The target was the response regulatory domain-containing protein from Alphaproteobacteria.

Target sequence: MTDAPSHQGLRIFAVEDESLVAMQLEDILDDLGCVVAGFAMRIDRAQDMLDAKPAIDAAILDMNIAGTKVYPVAERLRGMGIPIVFATGYGLDGIDPEWRVYPVLQKPYTTEQIARALSQTLVLTNK

Starting minibinder sequence: PSRRERPERMAALLAEALEMLKRGASRAQVLARFDEFDRQNPGFLYGFDMQDVLEQAERIKRAQ

Co-folded model of the target and the binder:
Amino acid sequence: MTDAPSHQGLRIFAVEDESLVAMQLEDILDDLGCVVAGFAMRIDRAQDMLDAKPAIDAAILDMNIAGTKVYPVAERLRGMGIPIVFATGYGLDGIDPEWRVYPVLQKPYTTEQIARALSQTLVLTNK
Amino acid sequence: PSRRERPERMAALLAEALEMLKRGASRAQVLARFDEFDRQNPGFLYGFDMQDVLEQAERIKRAQ
Repeated sequence: MTDAPSHQGLRIFAVEDESLVAMQLEDILDDLGCVVAGFAMRIDRAQDMLDAKPAIDAAILDMNIAGTKVYPVAERLRGMGIPIVFATGYGLDGIDPEWRVYPVLQKPYTTEQIARALSQTLVLTNK
Repeated sequence: PSRRERPERMAALLAEALEMLKRGASRAQVLARFDEFDRQNPGFLYGFDMQDVLEQAERIKRAQ
């Protein structure tokens, strides 16, 4: 646990279909001083939330959402210019080549891993 | 409740929902249990759609 918030005030959009992982991610983001801009457990729900054009600084996306790849959501976020971090319970081999430019975390992840991935994806997109 | 206690209570609720589904409970019966849990634990399920939590439990059941 850091003595001062890292990434203070960043608005994070998250897509994760496991409630326990989502709760852990919320705790990590709180420790970093981030704000959860939105959270969805389904791809269609994530798309509906993005229709409202929320203010998002970065997104953290699990690769598999209820058995489906998260790519439709990722495509939309990329089109909006929003930095992306992927998380996977599998190896990097399951990630399509066009998406390998983004940081990818192996679950389970730590606060430090999330912080570093957020810094990396913000730099990648000139944030 | 502490941050660590919240995941433990969620795990217990999911396990209960799973057992209900294994015994043939309907989706409506599981959602009613979630409603009762929410009333007994105000704010616990904040940010979670109960339908999504039910669907998570159903995925777990199918994987077993």

Every structure and every effect on binding described here was predicted by computation, and none was measured.

## Gln56Lys

Gln56Lys was disfavored by the calculation relative to its parent, the starting design. In helix 3 of the binder, Gln56 lay against target Glu18 and Met41 and hydrogen-bonded to target Ser19, including its backbone. The lysine mutant could not be placed reliably on the target. Lysine cannot accept a hydrogen bond as glutamine can, which may explain the loss. Gln56 stayed.

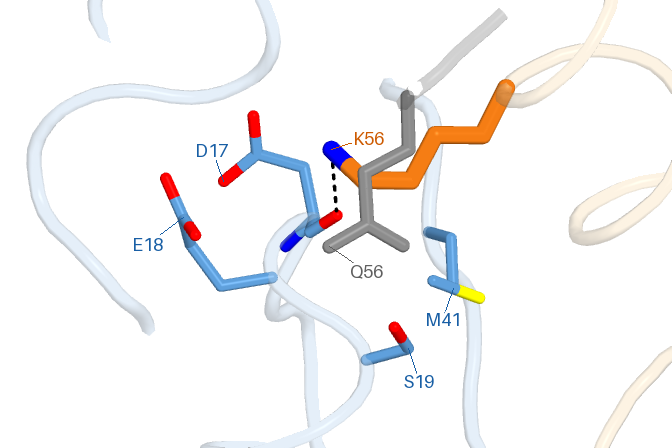
Gln56Lys near target Glu18, Ser19 and Met41, with the old side chain in gray, the new one in orange and target residues in blue. Throughout, dashed lines are the polar contacts of just the one model drawn; some don't hold up in repeat predictions, and the text doesn't count them.

## Met10Lys

Met10Lys came out behind in the prediction and was dropped. Met10, in binder helix 1, rested on target Ser19, Leu20 and Met23, whereas the mutant had no dependable binding position. This helical patch is largely nonpolar, so covering it with a charged side chain was probably costly.

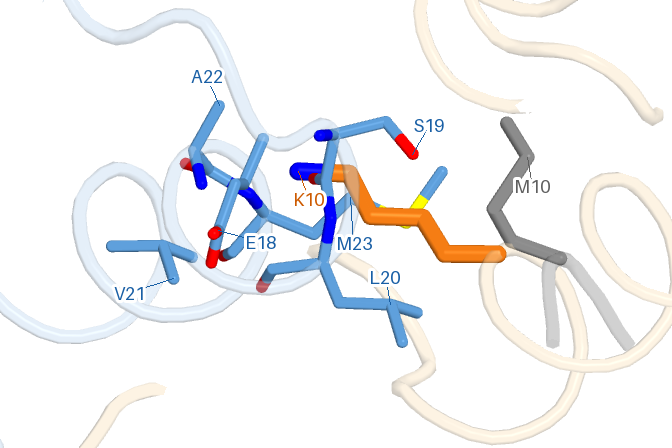
Met10Lys superimposed on the parent's pose, beside target Ser19, Leu20 and Met23.

## Gln56Glu

Gln56Glu was computed to be favorable, and this mutant became the parent. Glutamate preserved the contacts with target Glu18 and Met41 and the hydrogen bonds to target Ser19, and it also fitted closely against that serine. Ser19 sits at the start of a helix, where exposed backbone NH groups often welcome a negative charge. A carboxylate plausibly suited this spot better than an amide.

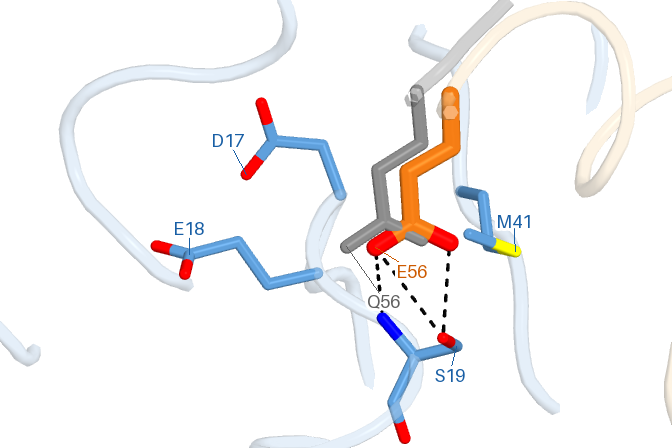
Gln56Glu with target Asp17, Glu18, Ser19 and Met41.

## Glu56Pro

Glu56Pro came out far behind the parent in the prediction. No reliable complex was obtained once the glutamate that bonded to target Ser19 was gone. A proline side chain cannot supply those hydrogen bonds, and it may also have distorted binder helix 3. Glu56 was retained.

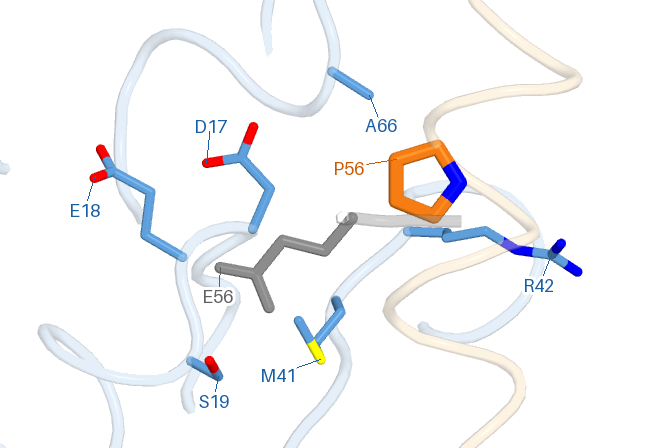
Glu56Pro overlaid on the parent's pose, near target Glu18, Ser19, Met41 and Arg42.

## Arg59Ser

Arg59Ser was computed to be roughly neutral and was not carried forward. Arg59, in binder helix 3, formed a salt bridge and a backbone hydrogen bond with target Asp17 and touched target Ala66, while serine made no lasting contact. Elsewhere, binder Arg3 gained a salt bridge to target Asp30, binder Ala11 left target Leu20, and binder Asp52 lost its salt bridge to target Arg42. Arg59 apparently mattered less than its contacts suggested.

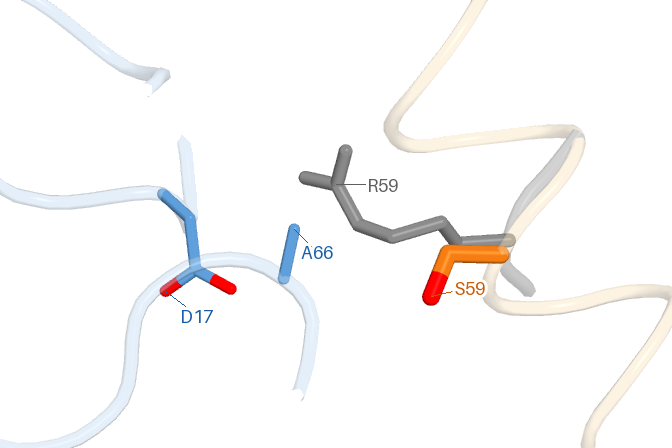
Arg59Ser beside target Asp17 and Ala66.

## Leu14Phe

The calculation strongly disfavored Leu14Phe, so the parent stood. Leu14, in binder helix 1, only grazed target Ser19, yet the mutant had no trustworthy placement. So slight a contact does not explain the result. The aromatic ring may have been too bulky for the edge of the interface or for the binder's own fold.

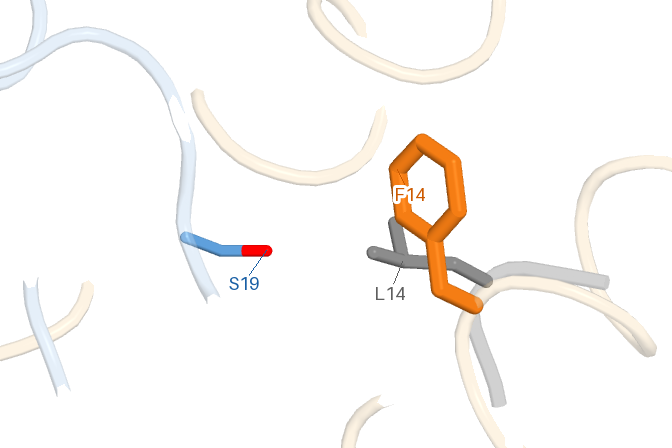
Leu14Phe next to target Ser19.

## Glu56Ser

Glu56Ser was computed to be highly unfavorable and was discarded. The parent's glutamate reached target Glu18, Ser19 and Met41, but with serine the binding arrangement became uncertain. Although serine can form hydrogen bonds, it is uncharged and was probably too short to reach the same partners.

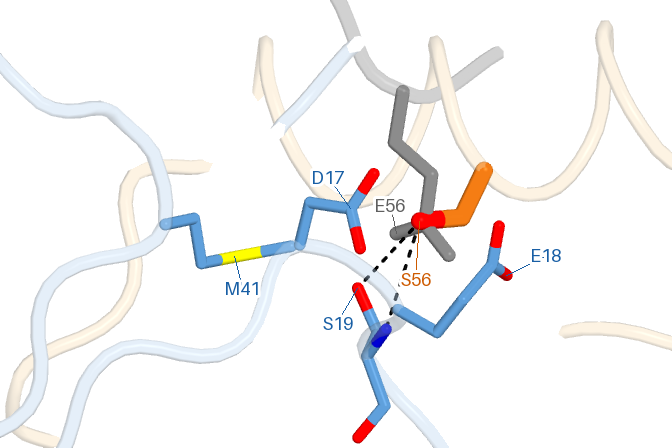
Glu56Ser among target Asp17, Glu18, Ser19 and Met41.

## Glu55Asp

Glu55Asp came out ahead in the prediction and joined Glu56 in the parent. Glu55, in binder helix 3, had only brushed target Arg42, and aspartate made no persistent contact with the target. The replacement shortened the side chain while keeping its charge, and the contacts did not account for the gain.

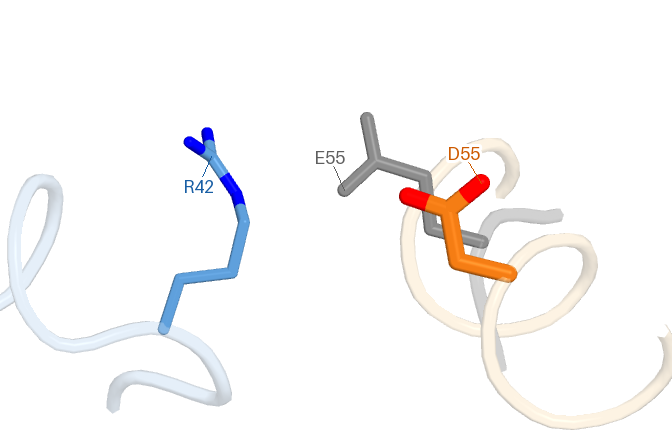
Glu55Asp near target Arg42.

## Ala57Val

Ala57Val was favored by the calculation and was carried forward. Neither side chain at this helix 3 position engaged the target steadily, and the only contact change noted was that binder Met10 no longer rested on target Ser19. Valine may have filled space within the binder, but the interface offered no clear explanation.

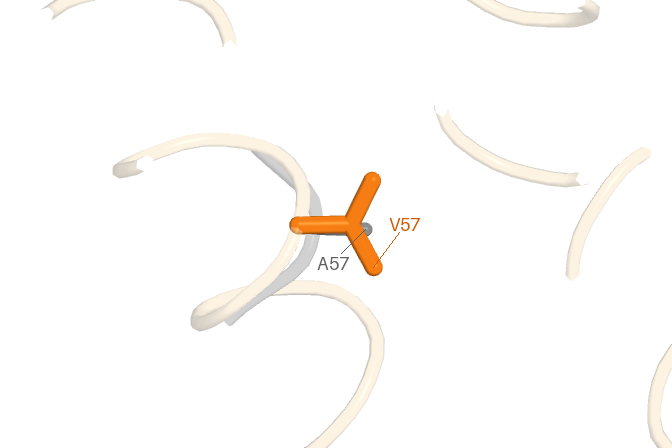
Ala57Val, with no target residue close enough to be shown.

## Leu14Tyr

Leu14Tyr fell far behind in the prediction and was not kept. In this parent, binder Leu14 sat against target Leu20, a pairing of nonpolar side chains. The tyrosine mutant could not be positioned with confidence. As with phenylalanine, a large, rigid ring seemed a poor fit for the space that leucine occupied.

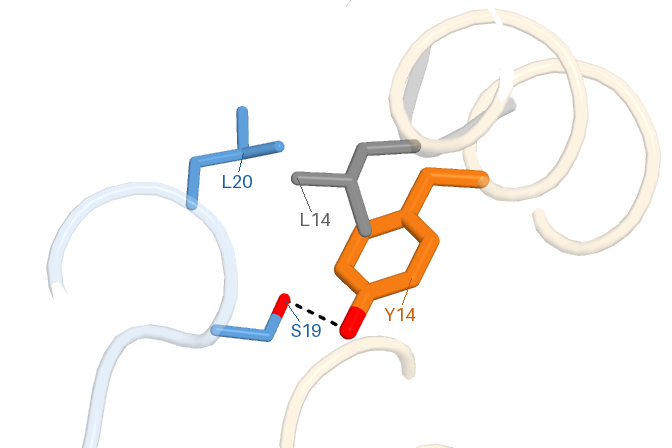
Leu14Tyr beside target Ser19 and Leu20.

## Arg6Ala

Arg6Ala was computed to be unfavorable, leaving the parent unchanged. Arg6, in binder helix 1, lay along target Met23 and formed a salt bridge with target Glu26. Alanine lost the bridge and scarcely reached the methionine. Binder Asp49 and Asp52 gained salt bridges to target Arg45, but these apparently did not make up for arginine's length and charge.

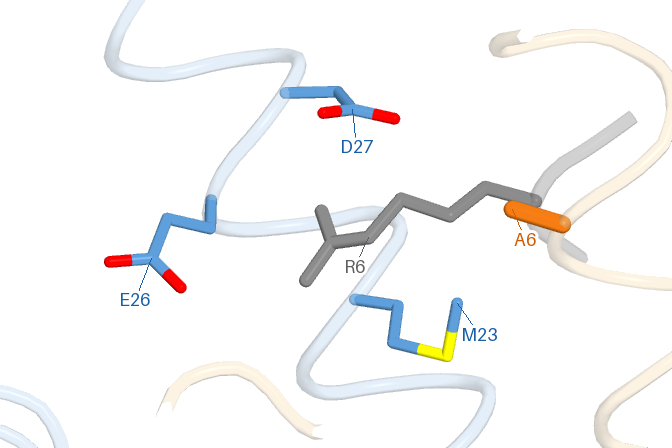
Arg6Ala with target Met23, Glu26 and Asp27.

## Met10Asn

Met10Asn was strongly disfavored by the calculation, and methionine stayed. Binder Met10 covered target Leu20 and Met23, whereas the asparagine mutant gave no reliable complex. Together with the lysine result, this suggested that the patch calls for a nonpolar partner. Asparagine is shorter than methionine as well as polar.

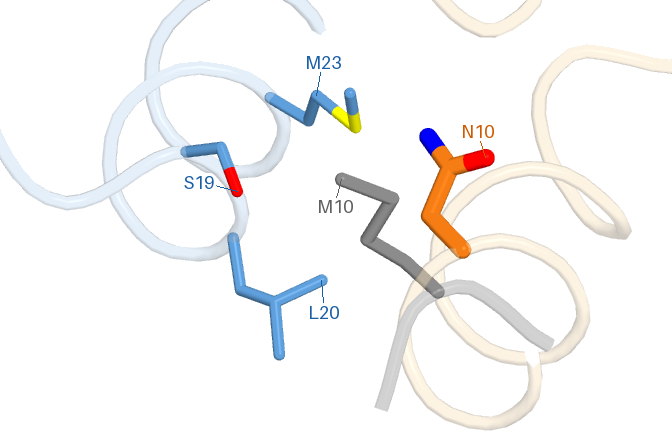
Met10Asn near target Ser19, Leu20 and Met23.

## Asp49Ile

Asp49Ile came out ahead in the prediction and entered the parent. Asp49, in the binder loop before helix 3, had no stable target contact, but isoleucine leaned against target Arg45. The neighboring charges also changed partners: binder Asp52 moved its salt bridge from target Arg42 to Arg45, and binder Asp55 paired with target Arg42. Farther away, binder Arg3 lost its close packing with target Asp30. The gain may have come from isoleucine meeting the arginine's hydrocarbon stem, from the rearranged salt bridges, or from both.

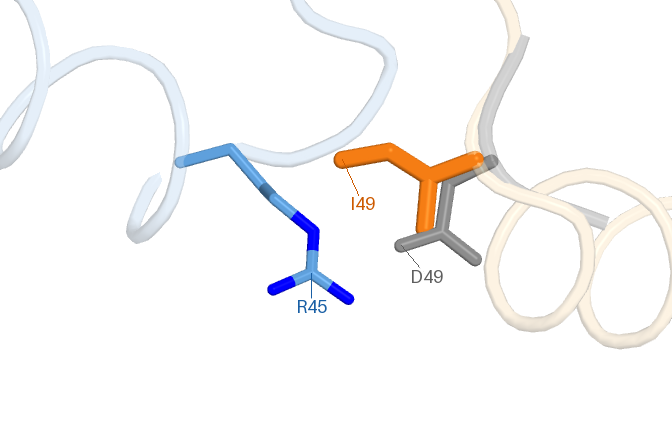
Asp49Ile next to target Arg45.

## Arg6Val

Arg6Val was computed to be highly unfavorable and was set aside. Valine maintained contact with target Met23 but could not replace the salt bridge to target Glu26. The binder shifted on the target, its Arg3 losing a salt bridge to target Asp30 and its Phe48 losing contact with target Met23. Taken with the alanine mutant, this implied that a small nonpolar side chain was not enough at position 6.

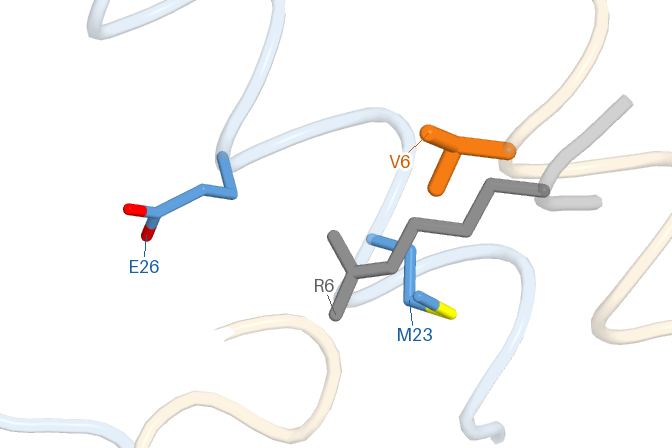
Arg6Val beside target Met23 and Glu26.

## Leu14Phe in the Ile49 background

Leu14Phe, made in the updated parent, again came out far behind in the prediction and was dropped. Where leucine had met target Leu20, phenylalanine left the binder without a dependable placement. The intervening replacements had apparently made no room for a ring.

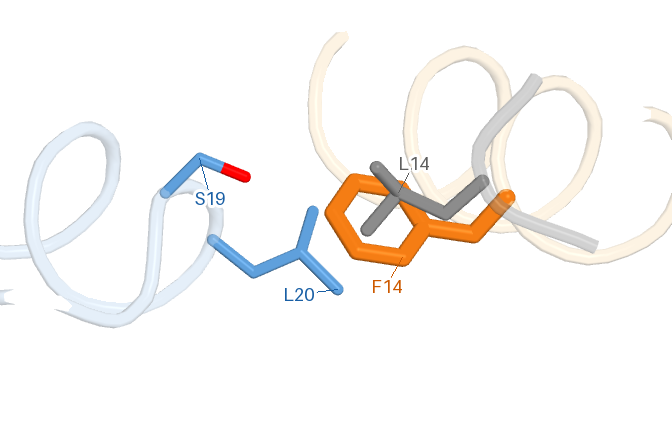
Leu14Phe with target Ser19 and Leu20.

## Asp52Ala

The calculation heavily disfavored Asp52Ala, so aspartate was retained. From binder helix 3, Asp52 contacted target Met41, Arg42 and Arg45 and formed a salt bridge with Arg45. The alanine mutant had no well-defined binding mode. Removing the carboxylate probably deprived this basic patch of an important countercharge.

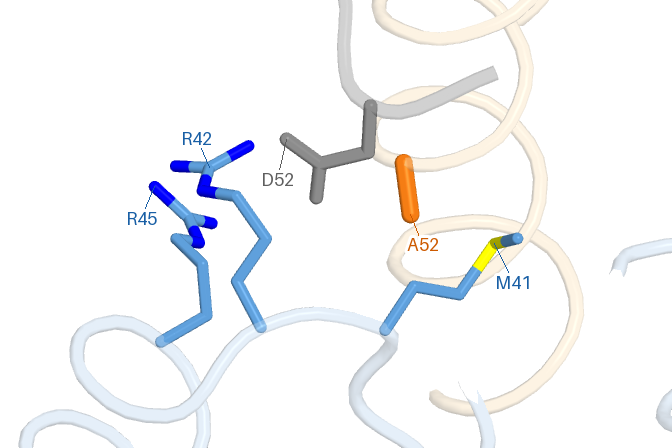
Asp52Ala among target Met41, Arg42 and Arg45.

## Leu14Tyr in the Ile49 background

Leu14Tyr was once more computed to be highly unfavorable, and leucine remained. The parent's contact with target Leu20 gave way to an uncertain complex. Both aromatic replacements had now fared badly in different parents, pointing to ring size or shape as a likelier cause than tyrosine's hydroxyl.

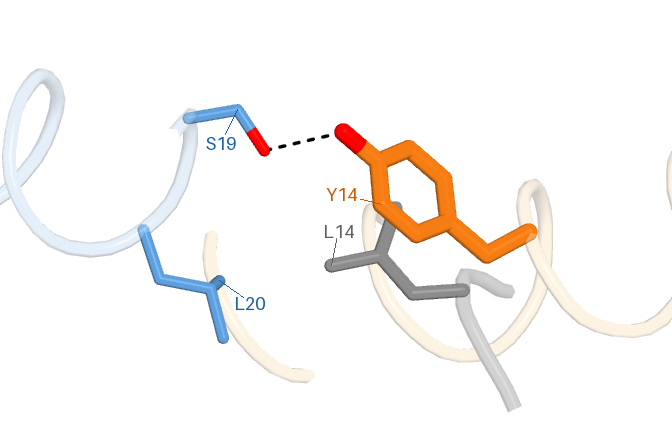
Leu14Tyr near target Ser19 and Leu20.

## Phe44Val

Phe44Val was strongly favored by the calculation and was kept. Phe44, in a binder loop, had pressed against target Met23, which valine only skimmed. A reduced contact does not by itself explain so large a gain. Binder Arg6, Met10 and Phe48 also gathered around that methionine, so a smaller side chain may have eased crowding or let the loop settle differently.

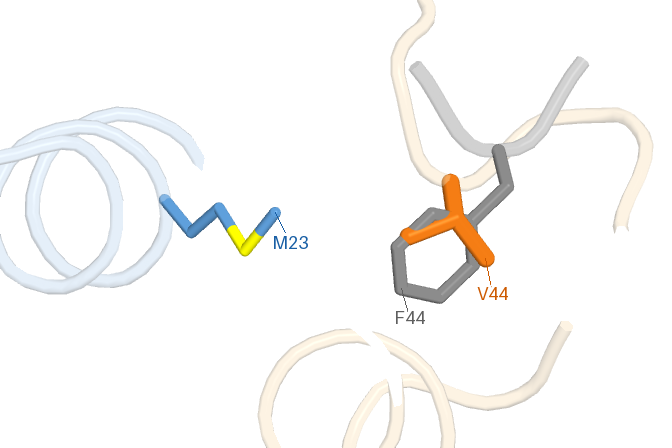
Phe44Val beside target Met23.

## The resulting design

The Phe44Val mutant was the best design overall and came out far ahead of the start in the prediction, with a confidently modelled interface. It carried Phe44Val + Asp49Ile + Glu55Asp + Gln56Glu + Ala57Val.

Final sequence: PSRRERPERMAALLAEALEMLKRGASRAQVLARFDEFDRQNPGVLYGFIMQDVLDEVERIKRAQ

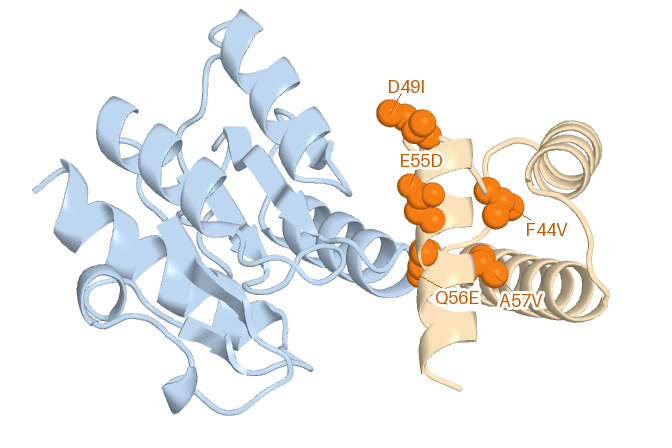
The whole final complex, with the target in pale blue, the binder in pale orange and the side chains that differ from the start as orange spheres.

## What the target wants from a binder

The predictions favored nonpolar cover for the target helix bearing Leu20 and Met23, supplied by binder Met10 and Leu14. Binder Phe48 spanned target Ser19, Ala22, Met23, Phe39 and Met41, although no mutant tested its importance. At the start of the same target helix, Ser19 was best served by a long, negatively charged hydrogen-bond acceptor, binder Glu56.

Around this center, the predictions favored complementary charges. Binder Arg6 paired with target Glu26, and the untested binder Arg3 with target Asp27, Asp30 and Asp31. Binder Asp52 and Asp55 met target Arg45 and Arg42, respectively, with the nonpolar binder Ile49 alongside. Binder Arg59 paired with target Asp17, but serine did about as well there. Valine was preferred at binder positions 44 and 57, despite little or no target contact.

The binder replacements to avoid, according to the predictions, were lysine or asparagine at position 10, aromatic rings at 14, small nonpolar residues at 6, alanine at 52, and lysine, serine or proline at 56.